An exposed strand offers a binder backbone hydrogen bonds, but the loops around it must be accommodated too. On the bacterial hydrogenase maturation factor HypA, an antibody Fv faced such a strand amid charged, nonpolar and cysteine-rich loops. Every structure here was computed, and every verdict on binding came from a prediction rather than a measurement.

Target: MHEVSIALCLLDIIEKKCREEGCQTVESVRVRLGKASGVQPEAFSFAFEVVKKDTLARNARFMIDLIPLGGTCSACGNRFTTEEAYILECPACGFPSLQVTQGYELEIVEMEVE

Starting Fv, numbered sequentially along each chain: VH: QVQLQESGPGLVKPSETLSLTCTVSGGSVSSEGYAWGWIRQPPGKGLEWIGSIDEDGITNYNPSLKSRVTISVDTSKNQFSLKMNSMTAADTAVYYCARYTNYVKVKRASDRVELESYWGQGTLVTVSS VL: QSALTQPPSVSGAPGQRVAISCTGSSANTELMYAIHWYQQLPRTAPKLLIYGSNRRPSGVPDRFSGSQSGTSASLVITGLQPEDEADYFCQSWDSSGKYHVFGTGTKVTVL

A model of the two together, with the target as the first chain:
């Protein structure tokens, strides 16, 4: 399962960071997840709940900040965001001249440890 | 409903600096999604865009005027301003401030948003000895 | 130098159709960007009339319409009324896409 593999990679990163800092357990993890990343937030959250068992993150609260797809239109200069995972035409001027600058994130922004 | 009002001197001497202020009411100069611009119109002539500033302080200036122009925001007074150095008789014009859409947030990729472009009433600036 | 050229004036009788063109610096120059149209009534500030080449803001009558082809844009007024007597400006962007450029302006006279 795609989300399970990603959750395992995330857990490896979490464990590595914890060893480097000398912590015993992870109490919370916050990630930025872009809507165009290809990762479904509910499936990702479920996968993390499964893979975290019997690890140092077993009690961790997992929080996802969803980042909308967005950027600028090179035809009219307007910035845009959408709640969908794709966009083809500028929502202001209608031209198909978009430069996407956000919506692909998959990164840890915060961890609470002990 | 947002309203914009230009204020400043109606007469400027050649070589001096023009300083105009636009007072925003019914809205905030810090509102997301807008750019705040200055446009001028010499008497009996067409419109010339001078420049703009957005809520993040990012400016864009007309290349023909860029060396002489500064646009700034004062959030505490809910105002934005134009300074234009080295004024000449060719700079005599009605000066307008405006708010216009710069950022569009939609739910669906097919959604479209009505653009806004609200202008003040304009103020005449005459450059004369 | 990305000037937008309009005819200096057009005229029509009440009820007639008038059209205003907006073209790049030469007749063969493609328009790369969306075109906005402004109406300026006598001694007033310009008002946005058409945006994105063919979209009307709320409150603009449907007798105003816009279109854009590869080399020109057009504003059409059908059912011309005396209150349509005004200056009309097209607006687009320079070659970089960052800076606003206004057309030369067209005076519409209602006969």
């Amino acid at each position: 399962m795609h989300e399970v593999s990603i959750a395992l990679c995330l857990l490896d990163i979490i464990e590595k960071k914890c060893r480097e800092e000398g912590c015993q357990t992870v109490e919370s993890v916050r990630v930025r997840l872009g809507k165009a990343s290809g990762v479904q937030p509910e499936a990702f959250s479920f996968a993390f709940e499964v893979v975290k068992k019997d690890t140092l993150a077993r009690n961790a609260r997992f929080m996802i900040d969803l980042i909308p797809l967005g950027g600028t239109c090179s035809a009219c200069g307007n910035r845009f965001t959408t709640e969908e995972a794709y966009i083809l035409e500028c929502p202001a001027c209608g031209f198909p001249s978009l430069q996407v600058t956000q919506g692909y994130e998959l990164e840890i922004v915060e961890m609470e440890v002990e | 409903q947002v309203q914009l009002q230009e204020s400043g001197p109606g007469l400027v001497k050649p070589s001096e600096t023009l300083s105009l202020t636009c007072t925003v009411s019914g809205g905030s100069v810090s509102s997301e999604g807008y750019a705040w611009g200055w446009i001028r119109q010499p008497p009996g002539k067409g419109l010339e865009w001078i420049g703009s500033i957005d809520e993040d302080g990012i400016t864009n200036y007309n290349p023909s005027l860029k060396s002489r122009v500064t646009i700034s925001v004062d959030t505490s007074k809910n105002q934005f301003s134009l300074k234009m150095n080295s004024m000449t008789a060719a700079d005599t014009a009605v000066y307008y401030c405006a708010r216009y859409t710069n950022y569009v947030k939609v739910k669906r990729a097919s959604d479209r948003v009505e653009l806004e472009s609200y202008w003040g009433q304009g103020t005449l600036v005459t450059v004369s000895s | 130098q990305s000037a937008l050229t309009q005819p200096p004036s057009v005229s029509g009788a009440p009820g007639q159709r008038v059209a205003i063109s907006c073209t790049g610096s030469s007749a063969n120059t493609e328009l790369m960007y969306a075109i906005h149209w402004y109406q300026q009534l006598p001694r007033t500030a310009p008002k946005l009339l058409i945006y994105g080449s063919n979209r009307r803001p709320s409150g603009v009558p449907d007798r105003f319409s816009g279109s854009q082809s590869g080399t020109s844009a057009s504003l059409v007024i059908t059912g011309l009324q005396p209150e349509d007597e005004a200056d009309y400006f097209c607006q687009s962007w320079d070659s970089s896409g960052k800076y606003h450029v206004f057309g030369t302006g067209t005076k519409v006279t209602v006969l």

At the outset, heavy-chain CDR-H3 paired with the backbone of target R79 to E83, while the light chain met the loops around target A75 and F95. Each variant was compared with the baseline, the best design up to that point.

## Variant 1

Heavy-chain T101L, K107Y and A109L, with light-chain G52M, ranked far lower. Heavy-chain K107 had lain against target E83, and heavy-chain A109 against target Y86 and I87; the other two positions had only grazed HypA. Added bulk may have crowded the interface, but the variant could not be placed reliably, and no single substitution can be blamed.

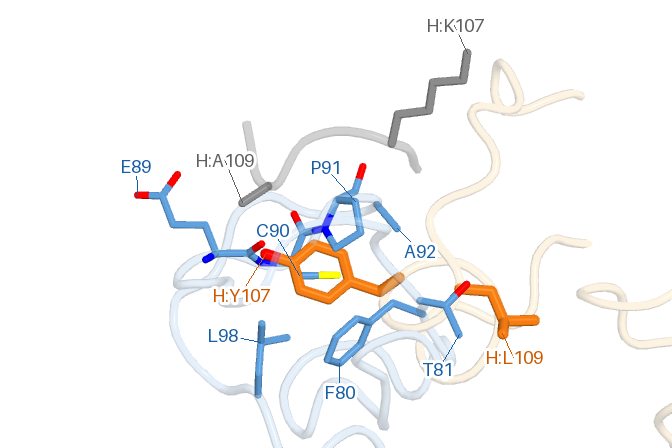
Heavy-chain A109L and K107Y overlaid on the earlier pose, with old side chains gray, new ones orange, and target residues including F80, E89 and P91 blue. Dashes in these pictures mark polar contacts in a single prediction; the text counts only contacts that most of the models share.

## Variant 2

Light-chain M32L left predicted affinity about the same. Methionine had made no consistent contact, and leucine merely brushed target A75, so the baseline stayed.

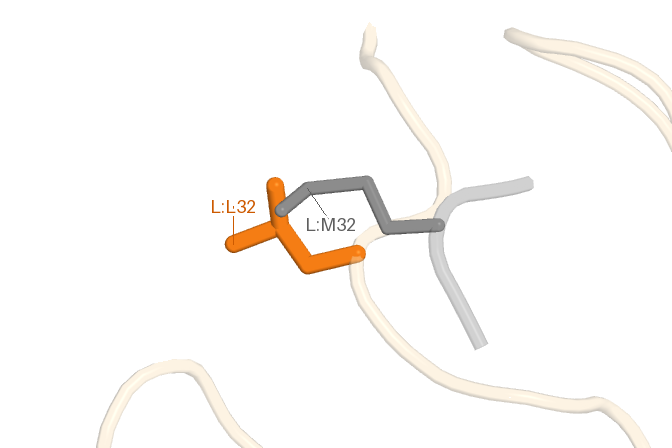
Light-chain M32L, with no target residue near enough to draw.

## Variant 3

With heavy-chain Y103F, R108W, D111V and R112K, predicted affinity fell sharply, and no dependable pose emerged. Heavy-chain Y103 had hydrogen-bonded to target T81, and heavy-chain R112 had formed a salt bridge with target E89; the other two were peripheral. Losing tyrosine's hydroxyl or arginine's broad guanidinium group might have mattered, but the effects were not separated.

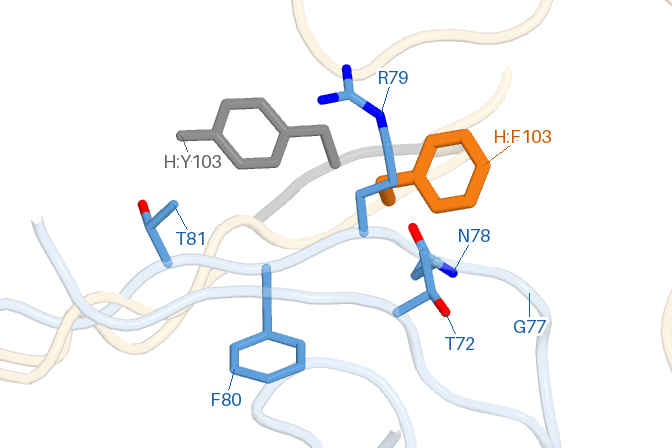
Heavy-chain Y103F overlaid on the earlier pose, near target R79, F80 and T81.

## Variant 4

Heavy-chain V104H alone made the modelled interaction much weaker. Valine had formed backbone hydrogen bonds with target R79 and T81 while resting against target P91. The variant had no trustworthy pose, suggesting that a larger, more polar ring fitted poorly where a compact, strand-favoring side chain had sat.

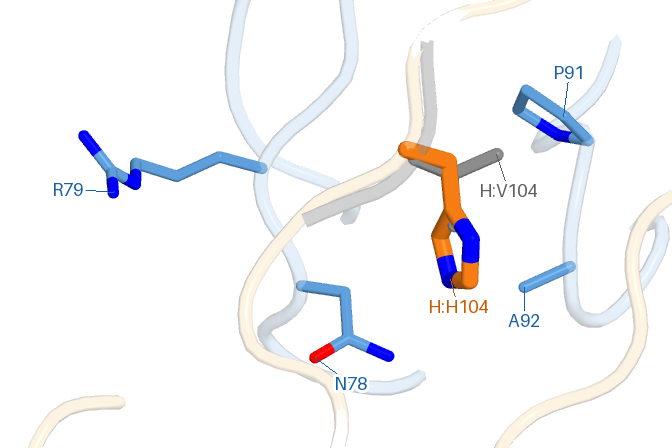
Heavy-chain V104H beside target N78, R79, P91 and A92.

## Variant 5

Heavy-chain R112N ranked far below the baseline. Arginine had paired with the negative charge of target E89 and leaned on target P91. Short, neutral asparagine probably could replace neither role, although the new complex was too uncertain to inspect.

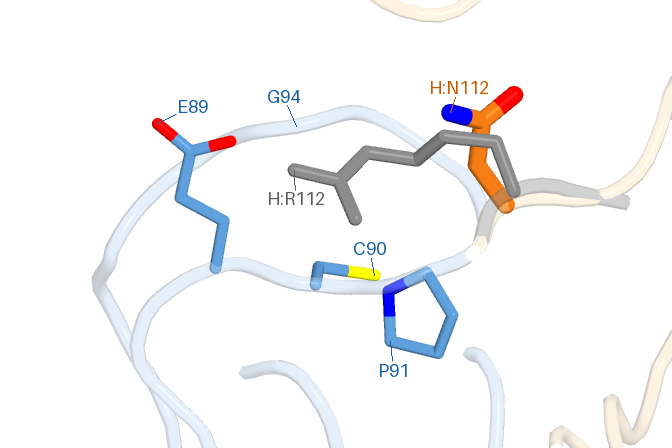
Heavy-chain R112N with target E89, C90, P91 and G94.

## Variant 6

Light-chain Y33K raised predicted affinity and became the baseline. In CDR-L1, tyrosine had rested on target S74 and A75. Lysine kept the latter contact and hydrogen-bonded to the backbone of target S74, while light-chain M32 settled against target F95. The new bond, the removal of a bulky ring, or both may have helped.

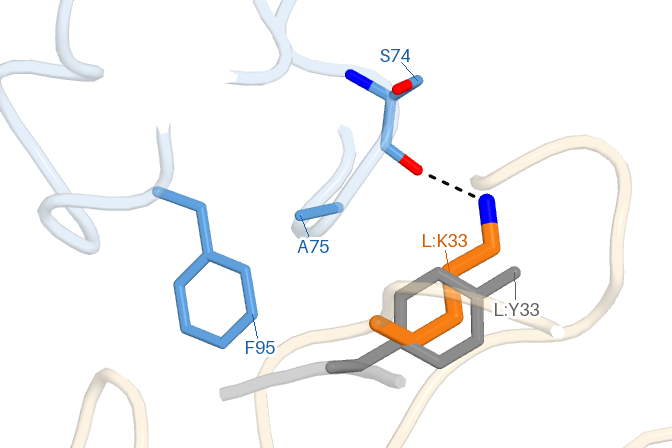
Light-chain Y33K near target S74, A75 and F95.

## Variant 7

Light-chain M32L, on the new baseline, made no appreciable difference and was not kept. Leucine lay against target F95 as methionine had, so either nonpolar side chain appeared to serve.

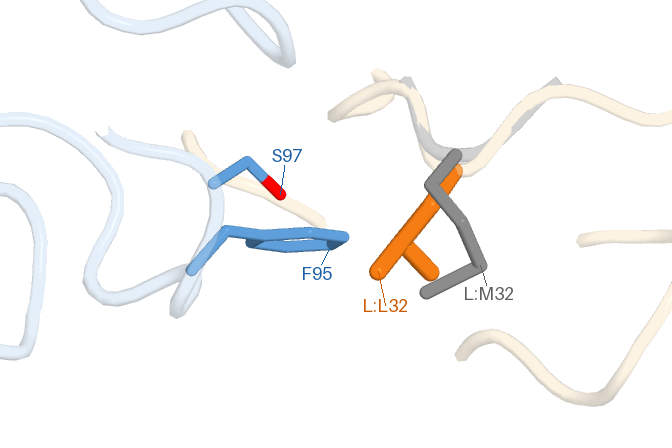
Light-chain M32L beside target F95 and S97.

## Variant 8

Heavy-chain N102A joined light-chain M32L, K33V and K98N, and the modelled interaction got stronger. All four were carried forward.

Heavy-chain A102 preserved the hydrogen bonds to target N78 and R79, which used the binder's backbone. Light-chain V33 gave up lysine's bond to target S74, light-chain L32 only skimmed target F95, and light-chain position 98 still had no lasting contact. Elsewhere, light-chain W93 gained packing against target G77, and light-chain S95 against target S74. A subtle reseating of the light chain could explain the gain, but no substitution can be credited alone.

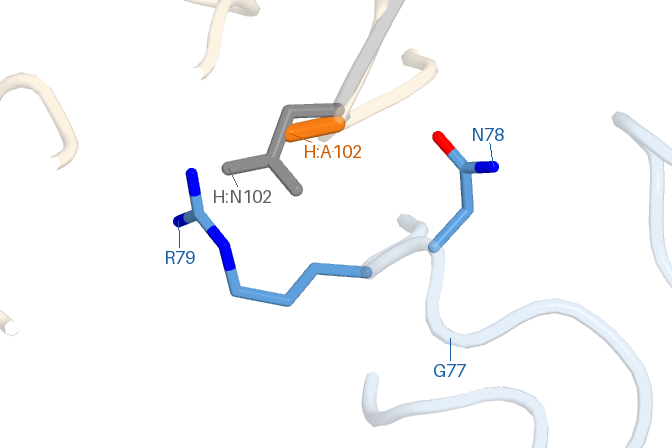
Heavy-chain N102A with target G77, N78 and R79.

## Variant 9

Heavy-chain Y103M and D111T, with light-chain V33M and S53G, ranked about level with the baseline, which stood. Heavy-chain M103 retained contact with target N78 and R79 but lost tyrosine's contacts with target F80 and T81. The other positions were marginal throughout. The contacts do not explain why those losses cost so little.

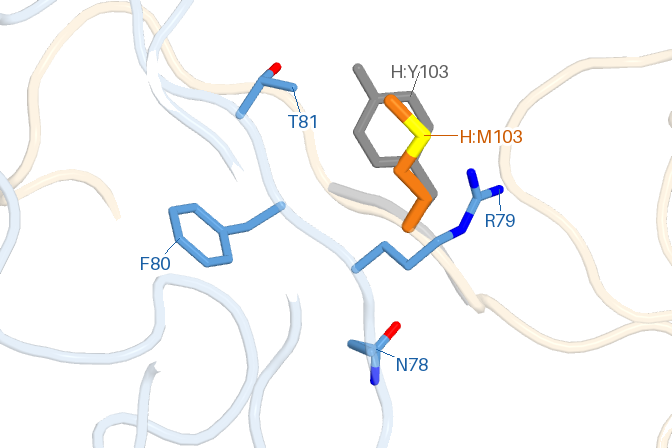
Heavy-chain Y103M along target N78, R79, F80 and T81.

## Variant 10

Predicted affinity held steady with light-chain L31I, which was not retained. Neither isomer engaged HypA consistently, and closer contact between light-chain L32 and target F95 brought no evident benefit.

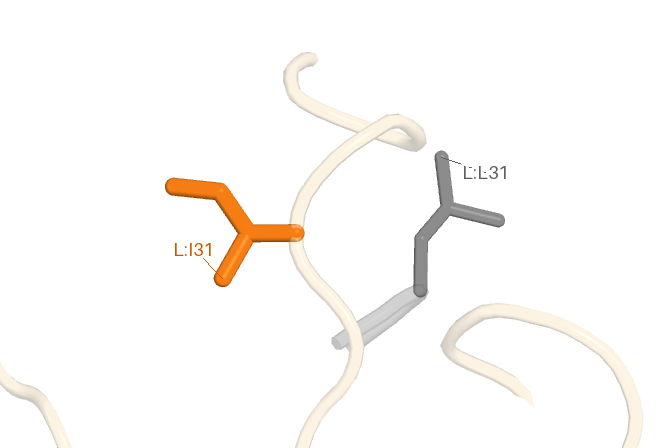
Light-chain L31I, with the old binder overlaid on the new pose and no target residue within drawing range.

## Variant 11

Combining heavy-chain A102G and V106F with light-chain V33I and S53K lowered predicted affinity greatly. Heavy-chain F106 reached target F80 and I87, but both it and heavy-chain K107 lost backbone bonds to target E83. Light-chain K53 gained contacts with target C93 and F95, while the other two substituted positions kept theirs. The ring may have pried the paired backbones apart, though its effect was not isolated.

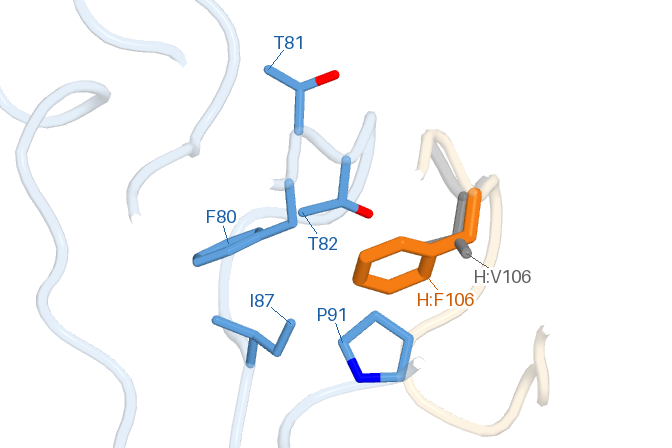
Heavy-chain V106F among target F80, T81, T82, I87 and P91.

## Variant 12

Light-chain R55Q left the ranking essentially unchanged and the baseline in place. This CDR-L2 arginine had only grazed target A92, C93 and G94, so little was apparently lost when glutamine made no regular contact.

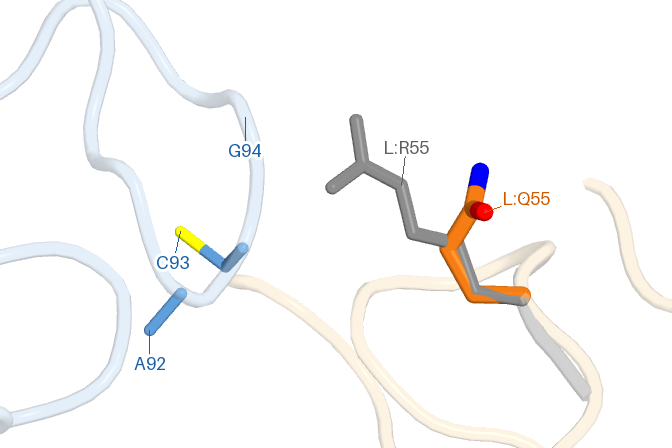
Light-chain R55Q near target A92, C93 and G94.

## Variant 13

With heavy-chain V106L and light-chain L31M, L32M and S53M, the modelled interaction weakened greatly. Leucine kept valine's contacts, but heavy-chain V104 lost its packing against target F80 and A92, and heavy-chain K107 its bond to target T82. Light-chain M53 engaged target C93, G94 and F95; contacts at the other new methionines were unchanged.

As in variant 11, heavy-chain position 106 and light-chain position 53 grew together. Either enlargement could have unsettled CDR-H3.

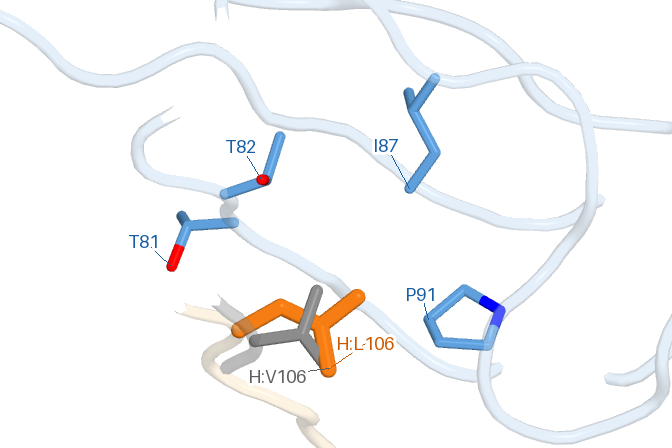
Heavy-chain V106L beside target T81, T82, I87 and P91.

## Variant 14

Heavy-chain I58N and A102N, with light-chain V33L and Y99Q, ranked much like the baseline and were not adopted. Heavy-chain N102 made the same backbone bonds as alanine, and the other positions had little or no contact. Light-chain A34 gained packing against target A75 and C76, perhaps offsetting the contact lost between light-chain S95 and target S74.

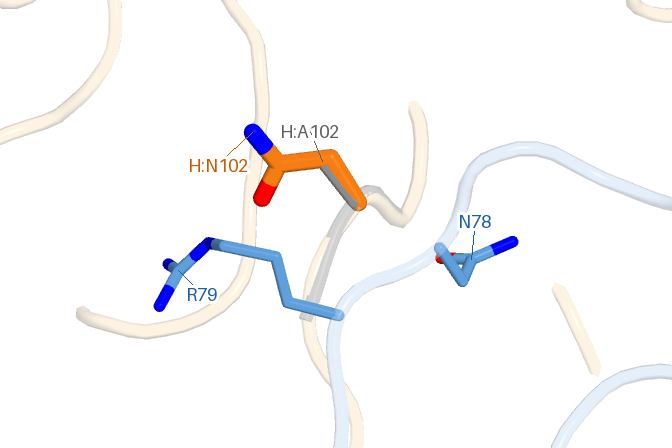
Heavy-chain A102N with target N78 and R79.

## What the predictions favored

The best design was variant 8, which ranked far higher than the start and differed from it by heavy-chain N102A and light-chain M32L, Y33V and K98N.

Final Fv: VH: QVQLQESGPGLVKPSETLSLTCTVSGGSVSSEGYAWGWIRQPPGKGLEWIGSIDEDGITNYNPSLKSRVTISVDTSKNQFSLKMNSMTAADTAVYYCARYTAYVKVKRASDRVELESYWGQGTLVTVSS VL: QSALTQPPSVSGAPGQRVAISCTGSSANTELLVAIHWYQQLPRTAPKLLIYGSNRRPSGVPDRFSGSQSGTSASLVITGLQPEDEADYFCQSWDSSGNYHVFGTGTKVTVL

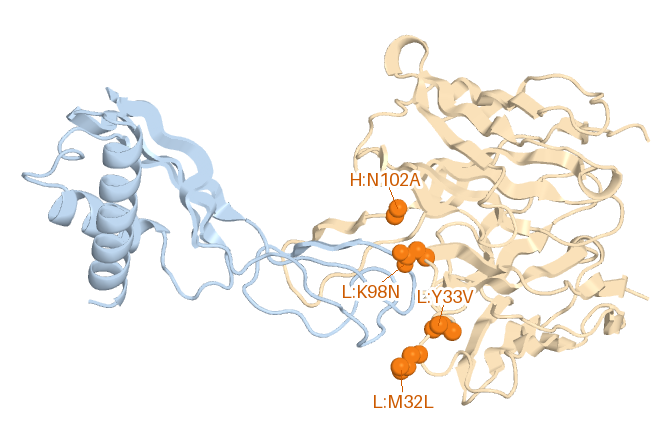
The final complex, with HypA pale blue, the Fv pale orange and side chains that differ from the start as orange spheres.

The predictions favored keeping CDR-H3 paired with target R79 to E83, with compact valines at heavy-chain positions 104 and 106 and a long, positive arginine at heavy-chain 112 facing target E89. Heavy-chain position 102 bonded through its backbone and accepted alanine or asparagine. Acidic heavy-chain D54 and E55 met target R79, and nonpolar light-chain A34 and W93 met the cysteine-bearing loops, although none of these was varied.

Both predicted gains involved CDR-L1, where light-chain position 33 accommodated lysine or an aliphatic residue in place of tyrosine. The predictions argued most directly against heavy-chain V104H and R112N. Less certainly, they disfavored extra bulk at heavy-chain positions 106, 107 and 109 or light-chain position 53, where it was tried only in combinations.